The target was a HAD-superfamily hydrolase, subfamily IIA, from Ignicoccus, possibly one domain of it.

Target sequence: MGSALRWIIDLDGVVWKGKEIIWENVDAIKKLEGKKVFLTNKATSRWEVSRRLKEIGLEGEVVTSAYIASQFLKKRGVESAFAVGPSGLAEELVMAGIHLTEDEDLAQAVVAGLDAFLTYDKVARAASMIRKGALFVATNTDKTYPTERGLMPGAGSVVEAIRVASGKEPVVVGKPSRHAFEVASGGERDVIVIGDKMETDMKMALENGARGILVLTGVTREPPKEVPQGVTVVKTLKEVLGDETG

Starting minibinder sequence: MKVDDKERLRIVYYPDDDDDDDDKLRVVVFVYDERGEFVGVYRYIVDDIEEFLKDIDAPKEVIELEDR

Computed backbone of the complex, before any changes:
Amino acid sequence: MGSALRWIIDLDGVVWKGKEIIWENVDAIKKLEGKKVFLTNKATSRWEVSRRLKEIGLEGEVVTSAYIASQFLKKRGVESAFAVGPSGLAEELVMAGIHLTEDEDLAQAVVAGLDAFLTYDKVARAASMIRKGALFVATNTDKTYPTERGLMPGAGSVVEAIRVASGKEPVVVGKPSRHAFEVASGGERDVIVIGDKMETDMKMALENGARGILVLTGVTREPPKEVPQGVTVVKTLKEVLGDETG
Amino acid sequence: MKVDDKERLRIVYYPDDDDDDDDKLRVVVFVYDERGEFVGVYRYIVDDIEEFLKDIDAPKEVIELEDR
Repeated sequence: MGSALRWIIDLDGVVWKGKEIIWENVDAIKKLEGKKVFLTNKATSRWEVSRRLKEIGLEGEVVTSAYIASQFLKKRGVESAFAVGPSGLAEELVMAGIHLTEDEDLAQAVVAGLDAFLTYDKVARAASMIRKGALFVATNTDKTYPTERGLMPGAGSVVEAIRVASGKEPVVVGKPSRHAFEVASGGERDVIVIGDKMETDMKMALENGARGILVLTGVTREPPKEVPQGVTVVKTLKEVLGDETG
Repeated sequence: MKVDDKERLRIVYYPDDDDDDDDKLRVVVFVYDERGEFVGVYRYIVDDIEEFLKDIDAPKEVIELEDR
């Protein structure tokens, strides 16, 4: 039984940058041989991401931090959870067979991500559940995210409120965690990670024995001074294809 | 189910693996308010998705449908 090459491909800074499509990378991704898995730390539904990818001609498996959280809970036999996060988190938990509850005596887990509808009551309930023994899971801990209004609180603000109120540390399932890699790799060992961030994408790759390709189209705009063994730096993914033309 | 004209539905359906009725479909309906907040979920087991959609008293423009 042979191993199949698998690509784990970041979205922001690789495929798109806000509403802008990074066509040089997208066109190169279409030509890659092997299974393609698109991985994002956003706690959105896989359906939302998959639809956007199809609109630009990309196909592949989608893994979001919401999906990773659902699989993390399912693997641990969690049947009920309180979700403090975006609608995509609720969707992924329900589709994984997890019952959504606000009952402090039924919730076996609290899953936290960015929640634009956060309230004092949600923080209080989450903290109570965690103190009673519920797992505390975070999709990601981003401090901020950019908008037209400037920087807005990210998932990290929500998670930190619950952490302080509960006195307990969360398990963070998004990149660079091993949980994110396990879901996206599907157990394959012949894996290449494509991303724009050393501290998430490349760290995840290196810690799990995968090769990394750092693109300079996103957050990292210049090559790092020191490039770890196993990481290749490219301006765009066109360089991965060599001299072939599309 | 009751659908407000300001609500949006995301409907996901897939085969029901129940040994009793292996040509049935599971249907999951996610309900969102006008701000995009998740407000509810409904589950059904049906024979035919097109008949289910006809039984829903909701405009087609508020429905997003996905075959899993």

All structures and effects on binding were computed rather than measured.

## Mutant 1: Glu37Asn

Putting Glu37Asn into the binder lowered its predicted affinity relative to the incumbent, the best design so far and here the starting one. Glu37, in a binder loop, had packed against target Phe117. The shorter, uncharged asparagine may have supported that contact less well, but the mutant had no reliable pose in which to check.

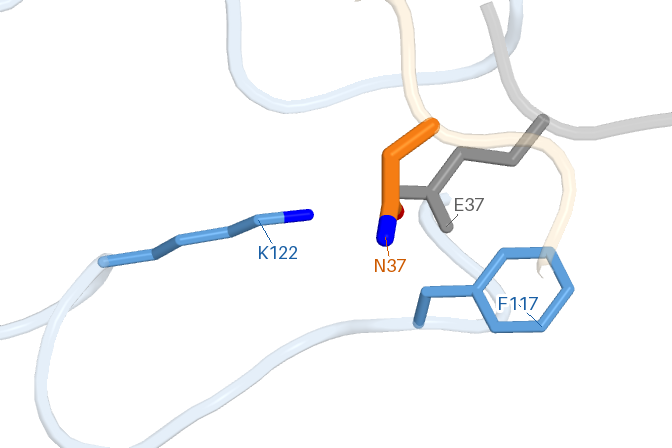
Glu37Asn near target Phe117 and Lys122, with the old side chain gray, the new one orange and target residues blue. Each close-up shows one of several predicted models, with close polar atoms joined by dashes; the text counts only contacts that most of the models share.

## Mutant 2: Phe30Tyr

The Phe30Tyr mutant's affinity was estimated to be far below the incumbent's. Phe30, on the binder's second strand, had rested against target Glu91, Val94 and Met95, all helical residues. No dependable complex emerged with tyrosine, whose hydroxyl may have been hard to accommodate on this largely nonpolar patch.

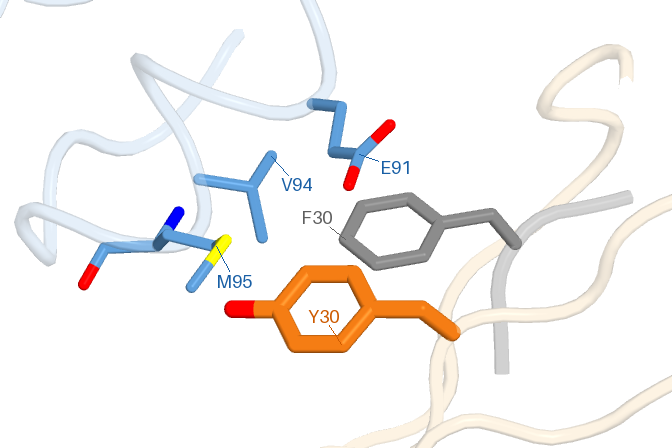
Phe30Tyr with target Glu91, Val94 and Met95.

## Mutant 3: Phe30Trp, Glu64Phe, Glu66Leu

Our model estimated that Phe30Trp, Glu64Phe and Glu66Leu together greatly diminished binding. On the binder's fourth strand, Glu64 and Glu66 had both touched target Trp47, the former also making a salt bridge to target Arg51 and the latter a hydrogen bond to Trp47. The replacements could form neither bond, and tryptophan added bulk at position 30. With the pose uncertain, these effects could not be separated.

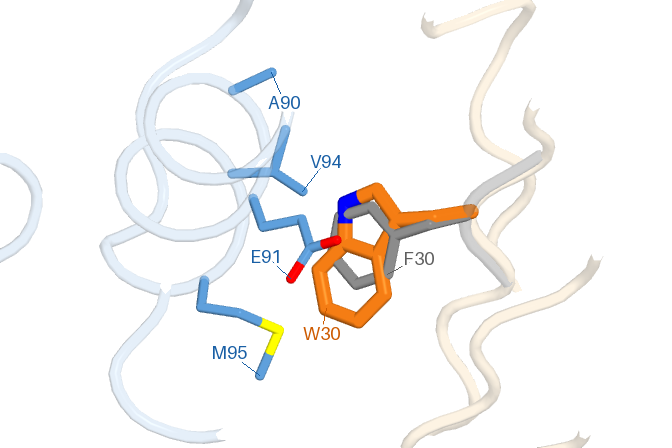
Phe30Trp laid onto the incumbent's pose, with target Ala90, Glu91, Val94 and Met95.

## Mutant 4: Phe30Tyr, Arg35Lys, Glu64Lys

For Phe30Tyr, Arg35Lys and Glu64Lys combined, the predicted direction of binding was sharply downward. Binder Arg35 had lain in a loop against target Phe117, and reversing the charge at position 64 removed the acidic partner of target Arg51. The mutant could not be placed reliably, but Phe30Tyr alone had done similar damage, so the lysines' effects remained unknown.

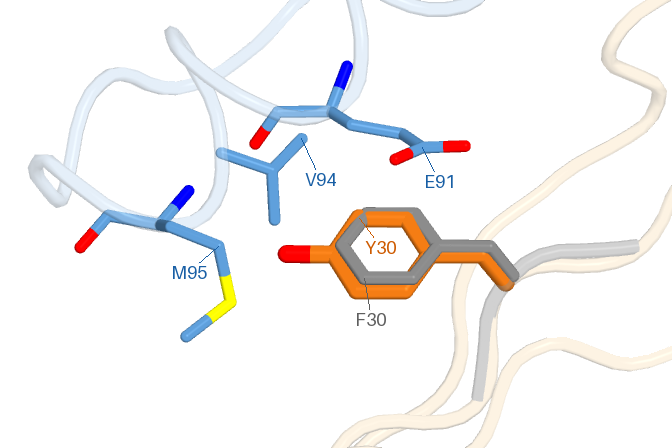
Phe30Tyr laid onto the incumbent's pose, with target Glu91, Val94 and Met95.

## Mutant 5: Phe30Asn

Introducing Phe30Asn made predicted affinity fall steeply. A small polar amide replaced the ring that had covered target Val94 and Met95, and the binding mode became uncertain. Together with the tyrosine and tryptophan mutants, this suggested a site suited to both the size and the nonpolar character of phenylalanine.

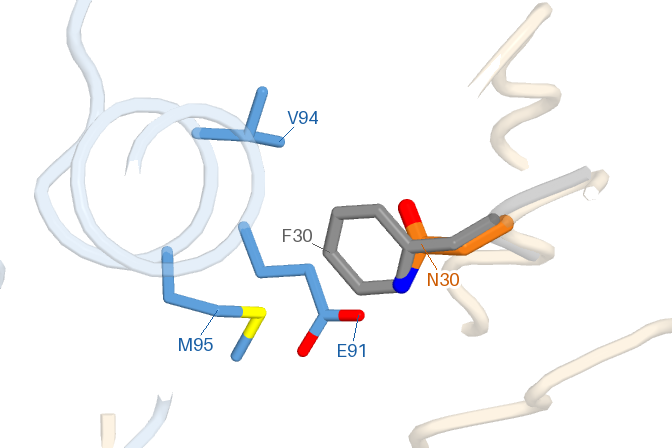
Phe30Asn laid onto the incumbent's pose, with target Glu91, Val94 and Met95.

## Mutant 6: Arg10His

The Arg10His mutant's estimated affinity was higher than the incumbent's. Arg10, on the binder's first strand, had packed against target Trp47 and Glu91 and formed a salt bridge with the latter. Histidine touched both and hydrogen-bonded to Glu91 instead, while binder Val12 drew away from target Met95. The compact ring may have fitted this pose better, although the contacts did not clearly explain the gain. This mutant became the incumbent.

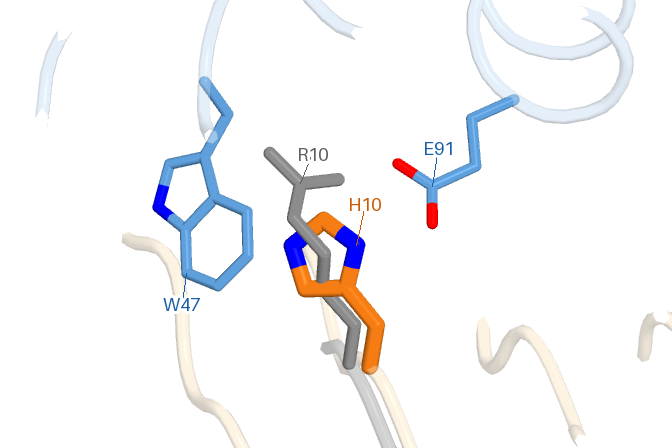
Arg10His with target Trp47 and Glu91.

## Mutant 7: Glu66Leu

Our model estimated that Glu66Leu severely weakened binding. In the incumbent, Glu66 lay against target Trp47. Leucine might seem a natural partner for an indole ring, yet no credible pose was obtained, suggesting that hydrophobicity alone was insufficient here.

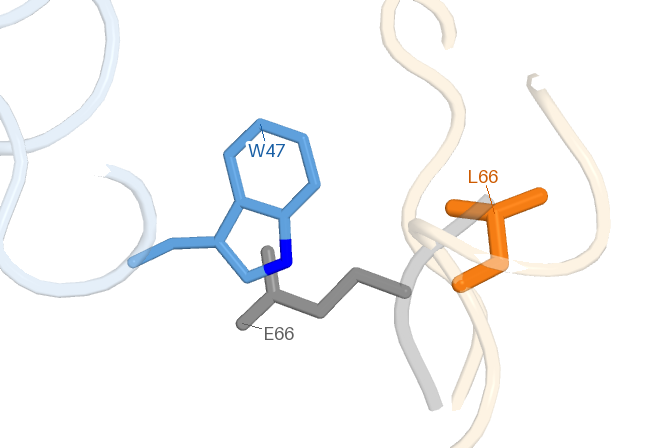
Glu66Leu laid onto the incumbent's pose, with target Trp47.

## Mutant 8: Val12Met

With Val12Met, computed binding moved strongly downward. Val12, on the binder's first strand, had only grazed target Met95, and the mutant had no well-defined placement. So slight a contact did not explain the loss, though valine's preference for strands may have mattered.

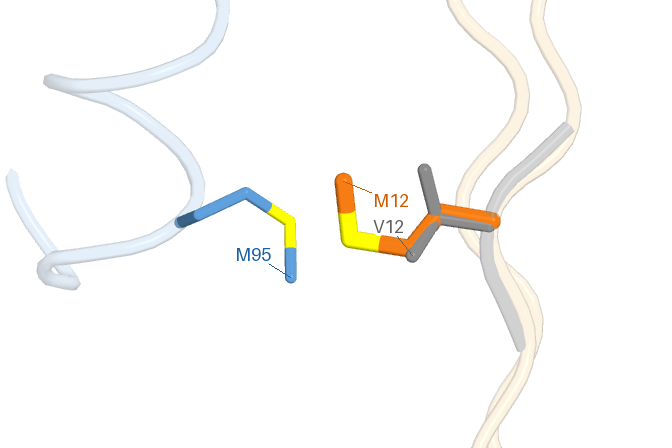
Val12Met laid onto the incumbent's pose, with target Met95.

## Mutant 9: His10Met, Val28Leu, Tyr32Asn

When His10Met, Val28Leu and Tyr32Asn entered the binder together, predicted affinity dropped sharply. Binder His10 and Tyr32 had each hydrogen-bonded to target Glu91, with Tyr32, on the second strand, also touching target Ser87. Val28, on the same strand, had met target Met95. Replacing both partners of Glu91 was a plausible cause, but the pose was unresolved and no change was isolated.

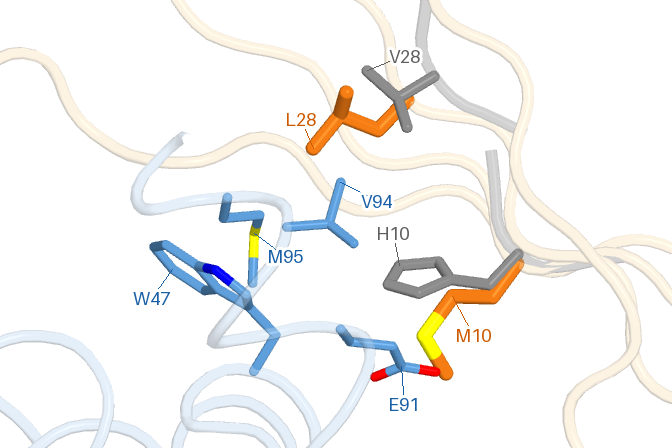
His10Met and Val28Leu with target Trp47, Glu91, Val94 and Met95.

## Mutant 10: Val12Ala, Val28Ala, Glu37Tyr

The affinity of the mutant carrying Val12Ala, Val28Ala and Glu37Tyr was estimated to be much lower than the incumbent's. The alanines trimmed nonpolar surface near target Met95. Tyrosine could not retain the salt bridge to target Lys122 that Glu37 made in the incumbent, alongside its Phe117 contact. Either loss could have contributed, and no trustworthy pose was available to distinguish them.

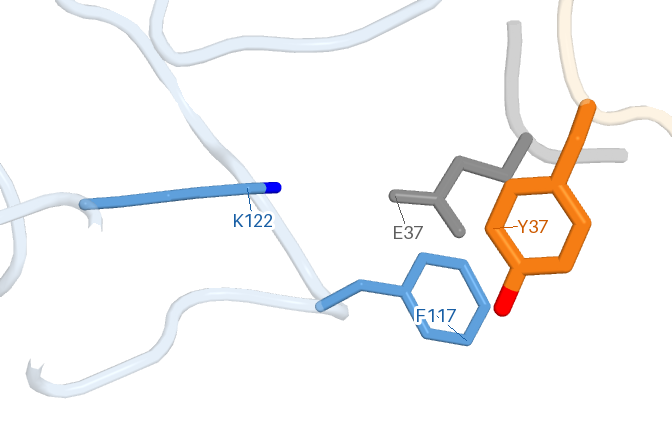
Glu37Tyr with target Phe117 and Lys122.

## Mutant 11: Val12His, Glu37Asp, Arg68Glu

Our model estimated that Val12His, Glu37Asp and Arg68Glu jointly diminished binding. His12 reached target Trp47 and Met95 and hydrogen-bonded to Glu91. At the binder's C-terminus, Arg68 had touched Met95 but sat near the like-charged target Arg46. Glu68 relieved that repulsion, kept Met95, and both packed against and hydrogen-bonded to Trp47. Binder Glu66 also gained a salt bridge to target Arg51.

However, the shorter Asp37 kept Phe117 but lost Lys122, and binder Glu64 left Trp47. These losses, or the cost of burying polar groups, may have outweighed the new bonds.

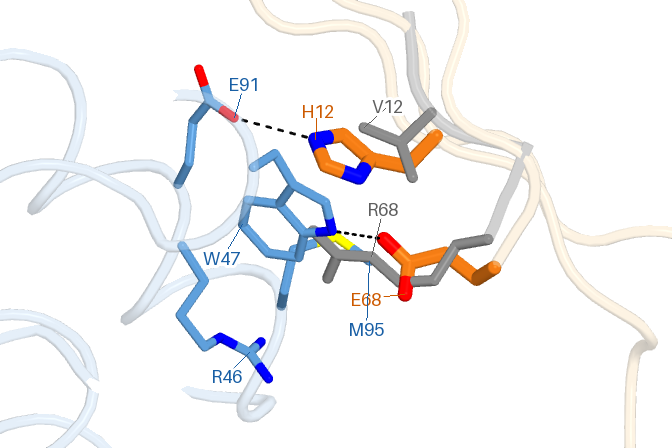
Arg68Glu and Val12His with target Arg46, Trp47, Glu91 and Met95.

## Mutant 12: His10Lys, Glu66Phe, Arg68Phe

For His10Lys, Glu66Phe and Arg68Phe together, the predicted direction was upward. The binder shifted on the target, and Lys10 left Trp47, forming a salt bridge to Glu91 and a hydrogen bond to Ser87. Phe66 extended its position's contacts from Trp47 to Glu48 and Arg51. Phe68 left Met95 for Arg46, Trp47 and Ser50, without the former charge repulsion.

Binder Val12 and Phe30 gained contact with Trp47 and Phe38 with Val94, while Arg35 and Glu37 left Phe117 and Glu64 left Trp47. Aromatic rings plausibly suited the tryptophan and arginines of this target helix, though no single change could be credited. All three were carried forward.

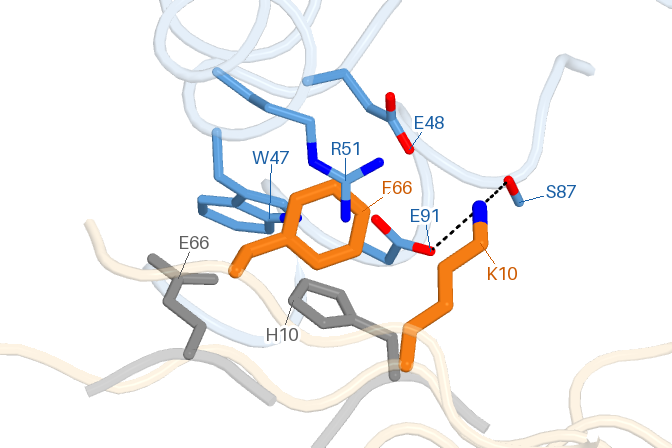
His10Lys and Glu66Phe with target Trp47, Glu48, Arg51, Ser87 and Glu91.

## Mutant 13: Lys10Arg, Phe38Met, Arg43Lys

Adding Lys10Arg, Phe38Met and Arg43Lys raised predicted affinity. Arg10 gave up the hydrogen bond to target Ser87 but formed salt bridges with both Glu48 and Glu91. In a binder loop, Met38 packed against target Ala90 and Glu91, whereas Phe38 had touched Val94 and Leu100. On the third strand, Lys43 lost arginine's hydrogen bond to the Val94 backbone and scarcely reached that residue. Binder Tyr32 stopped packing against Glu91 but kept its hydrogen bond.

In the shifted pose, arginine's broad charged group may have helped by spanning two carboxylates, but it was not tested alone. This mutant became the incumbent.

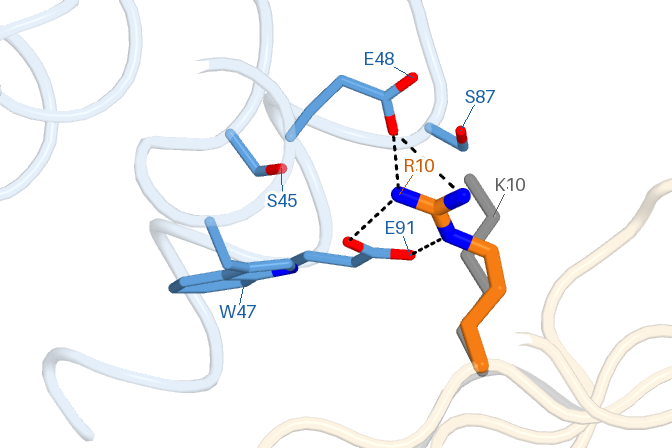
Lys10Arg with target Ser45, Trp47, Glu48, Ser87 and Glu91.

## Mutant 14: Phe66Met

The Phe66Met mutant's affinity was estimated to be far lower than the incumbent's. Phe66 had covered target Trp47, Glu48 and Arg51, whereas methionine made no persistent contact. Binder Glu64 also stopped packing against Arg51, although Arg10 gained packing against Glu91. This single change suggested that a flat, rigid ring suited the site better than a flexible chain, consistent with the earlier leucine result.

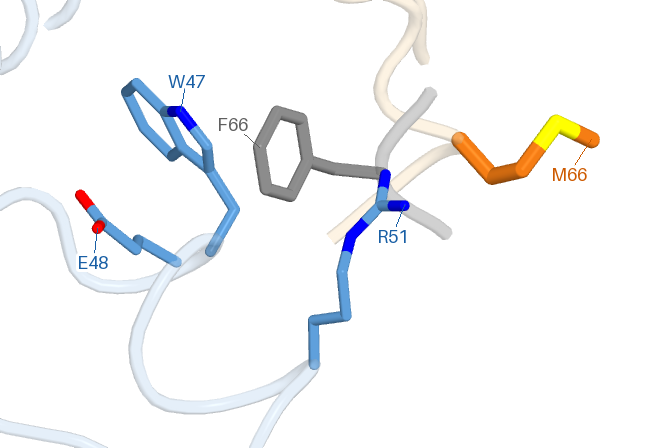
Phe66Met with target Trp47, Glu48 and Arg51.

## Mutant 15: Tyr32Lys, Met38Phe, Phe66Arg

Our model estimated that Tyr32Lys, Met38Phe and Phe66Arg together greatly reduced binding. They replaced the tyrosine bonded to target Glu91, the methionine against Ala90 and Glu91, and the ring beside Trp47 and Arg51. No convincing pose remained. Losing Phe66 and placing a positive charge near Arg51 was a plausible cause, though not an isolated one.

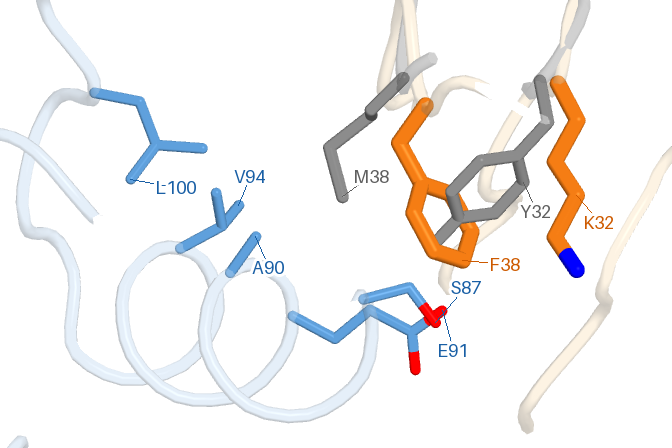
Met38Phe and Tyr32Lys laid onto the incumbent's pose, with target Ser87, Ala90, Glu91, Val94 and Leu100.

## What the predictions favored

Mutant 13 was best overall, with a confidently modelled interface and far better predicted binding than the starting design. It differed from the start by Phe38Met, Arg43Lys, Glu66Phe and Arg68Phe, position 10 having returned to arginine.

Final sequence: MKVDDKERLRIVYYPDDDDDDDDKLRVVVFVYDERGEMVGVYKYIVDDIEEFLKDIDAPKEVIELFDF

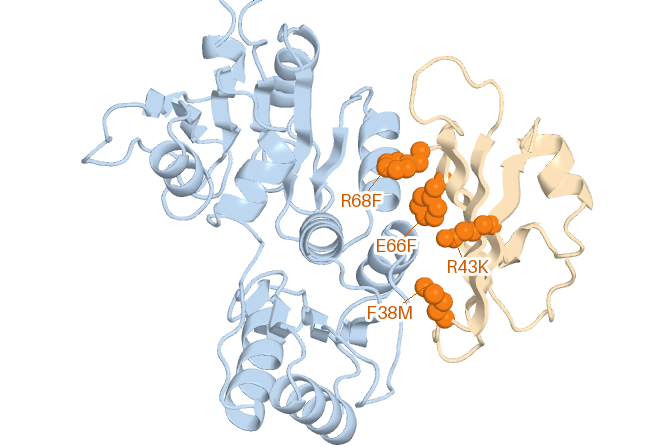
The final complex, with the target pale blue, the binder pale orange and side chains that differ from the start as orange spheres.

The predictions favored nonpolar coverage of two helical patches on the target. Around Val94 and Met95, binder Phe30 was supported by Tyr14, Val28, Val41 and nearby Met38. Around Trp47, the aromatic Phe66 and Phe68 joined Val12 and Phe30. Single changes supported phenylalanine at positions 30 and 66 most directly.

The favored polar partners were a cation at binder position 10 spanning target Glu48 and Glu91, a hydrogen-bond donor at 32 for Glu91, and an acid at 64 for Arg51, despite its proximity to Glu48. Binder Asp67 added a backbone hydrogen bond with target Lys54, while contact with Phe117 was dispensable in the final pose.

The predictions argued against polar or larger residues at binder position 30, leucine or methionine at 66, and methionine at 12. Replacing both partners of Glu91 or trimming both valines near Met95 also looked unfavorable, though each was tested only alongside another change.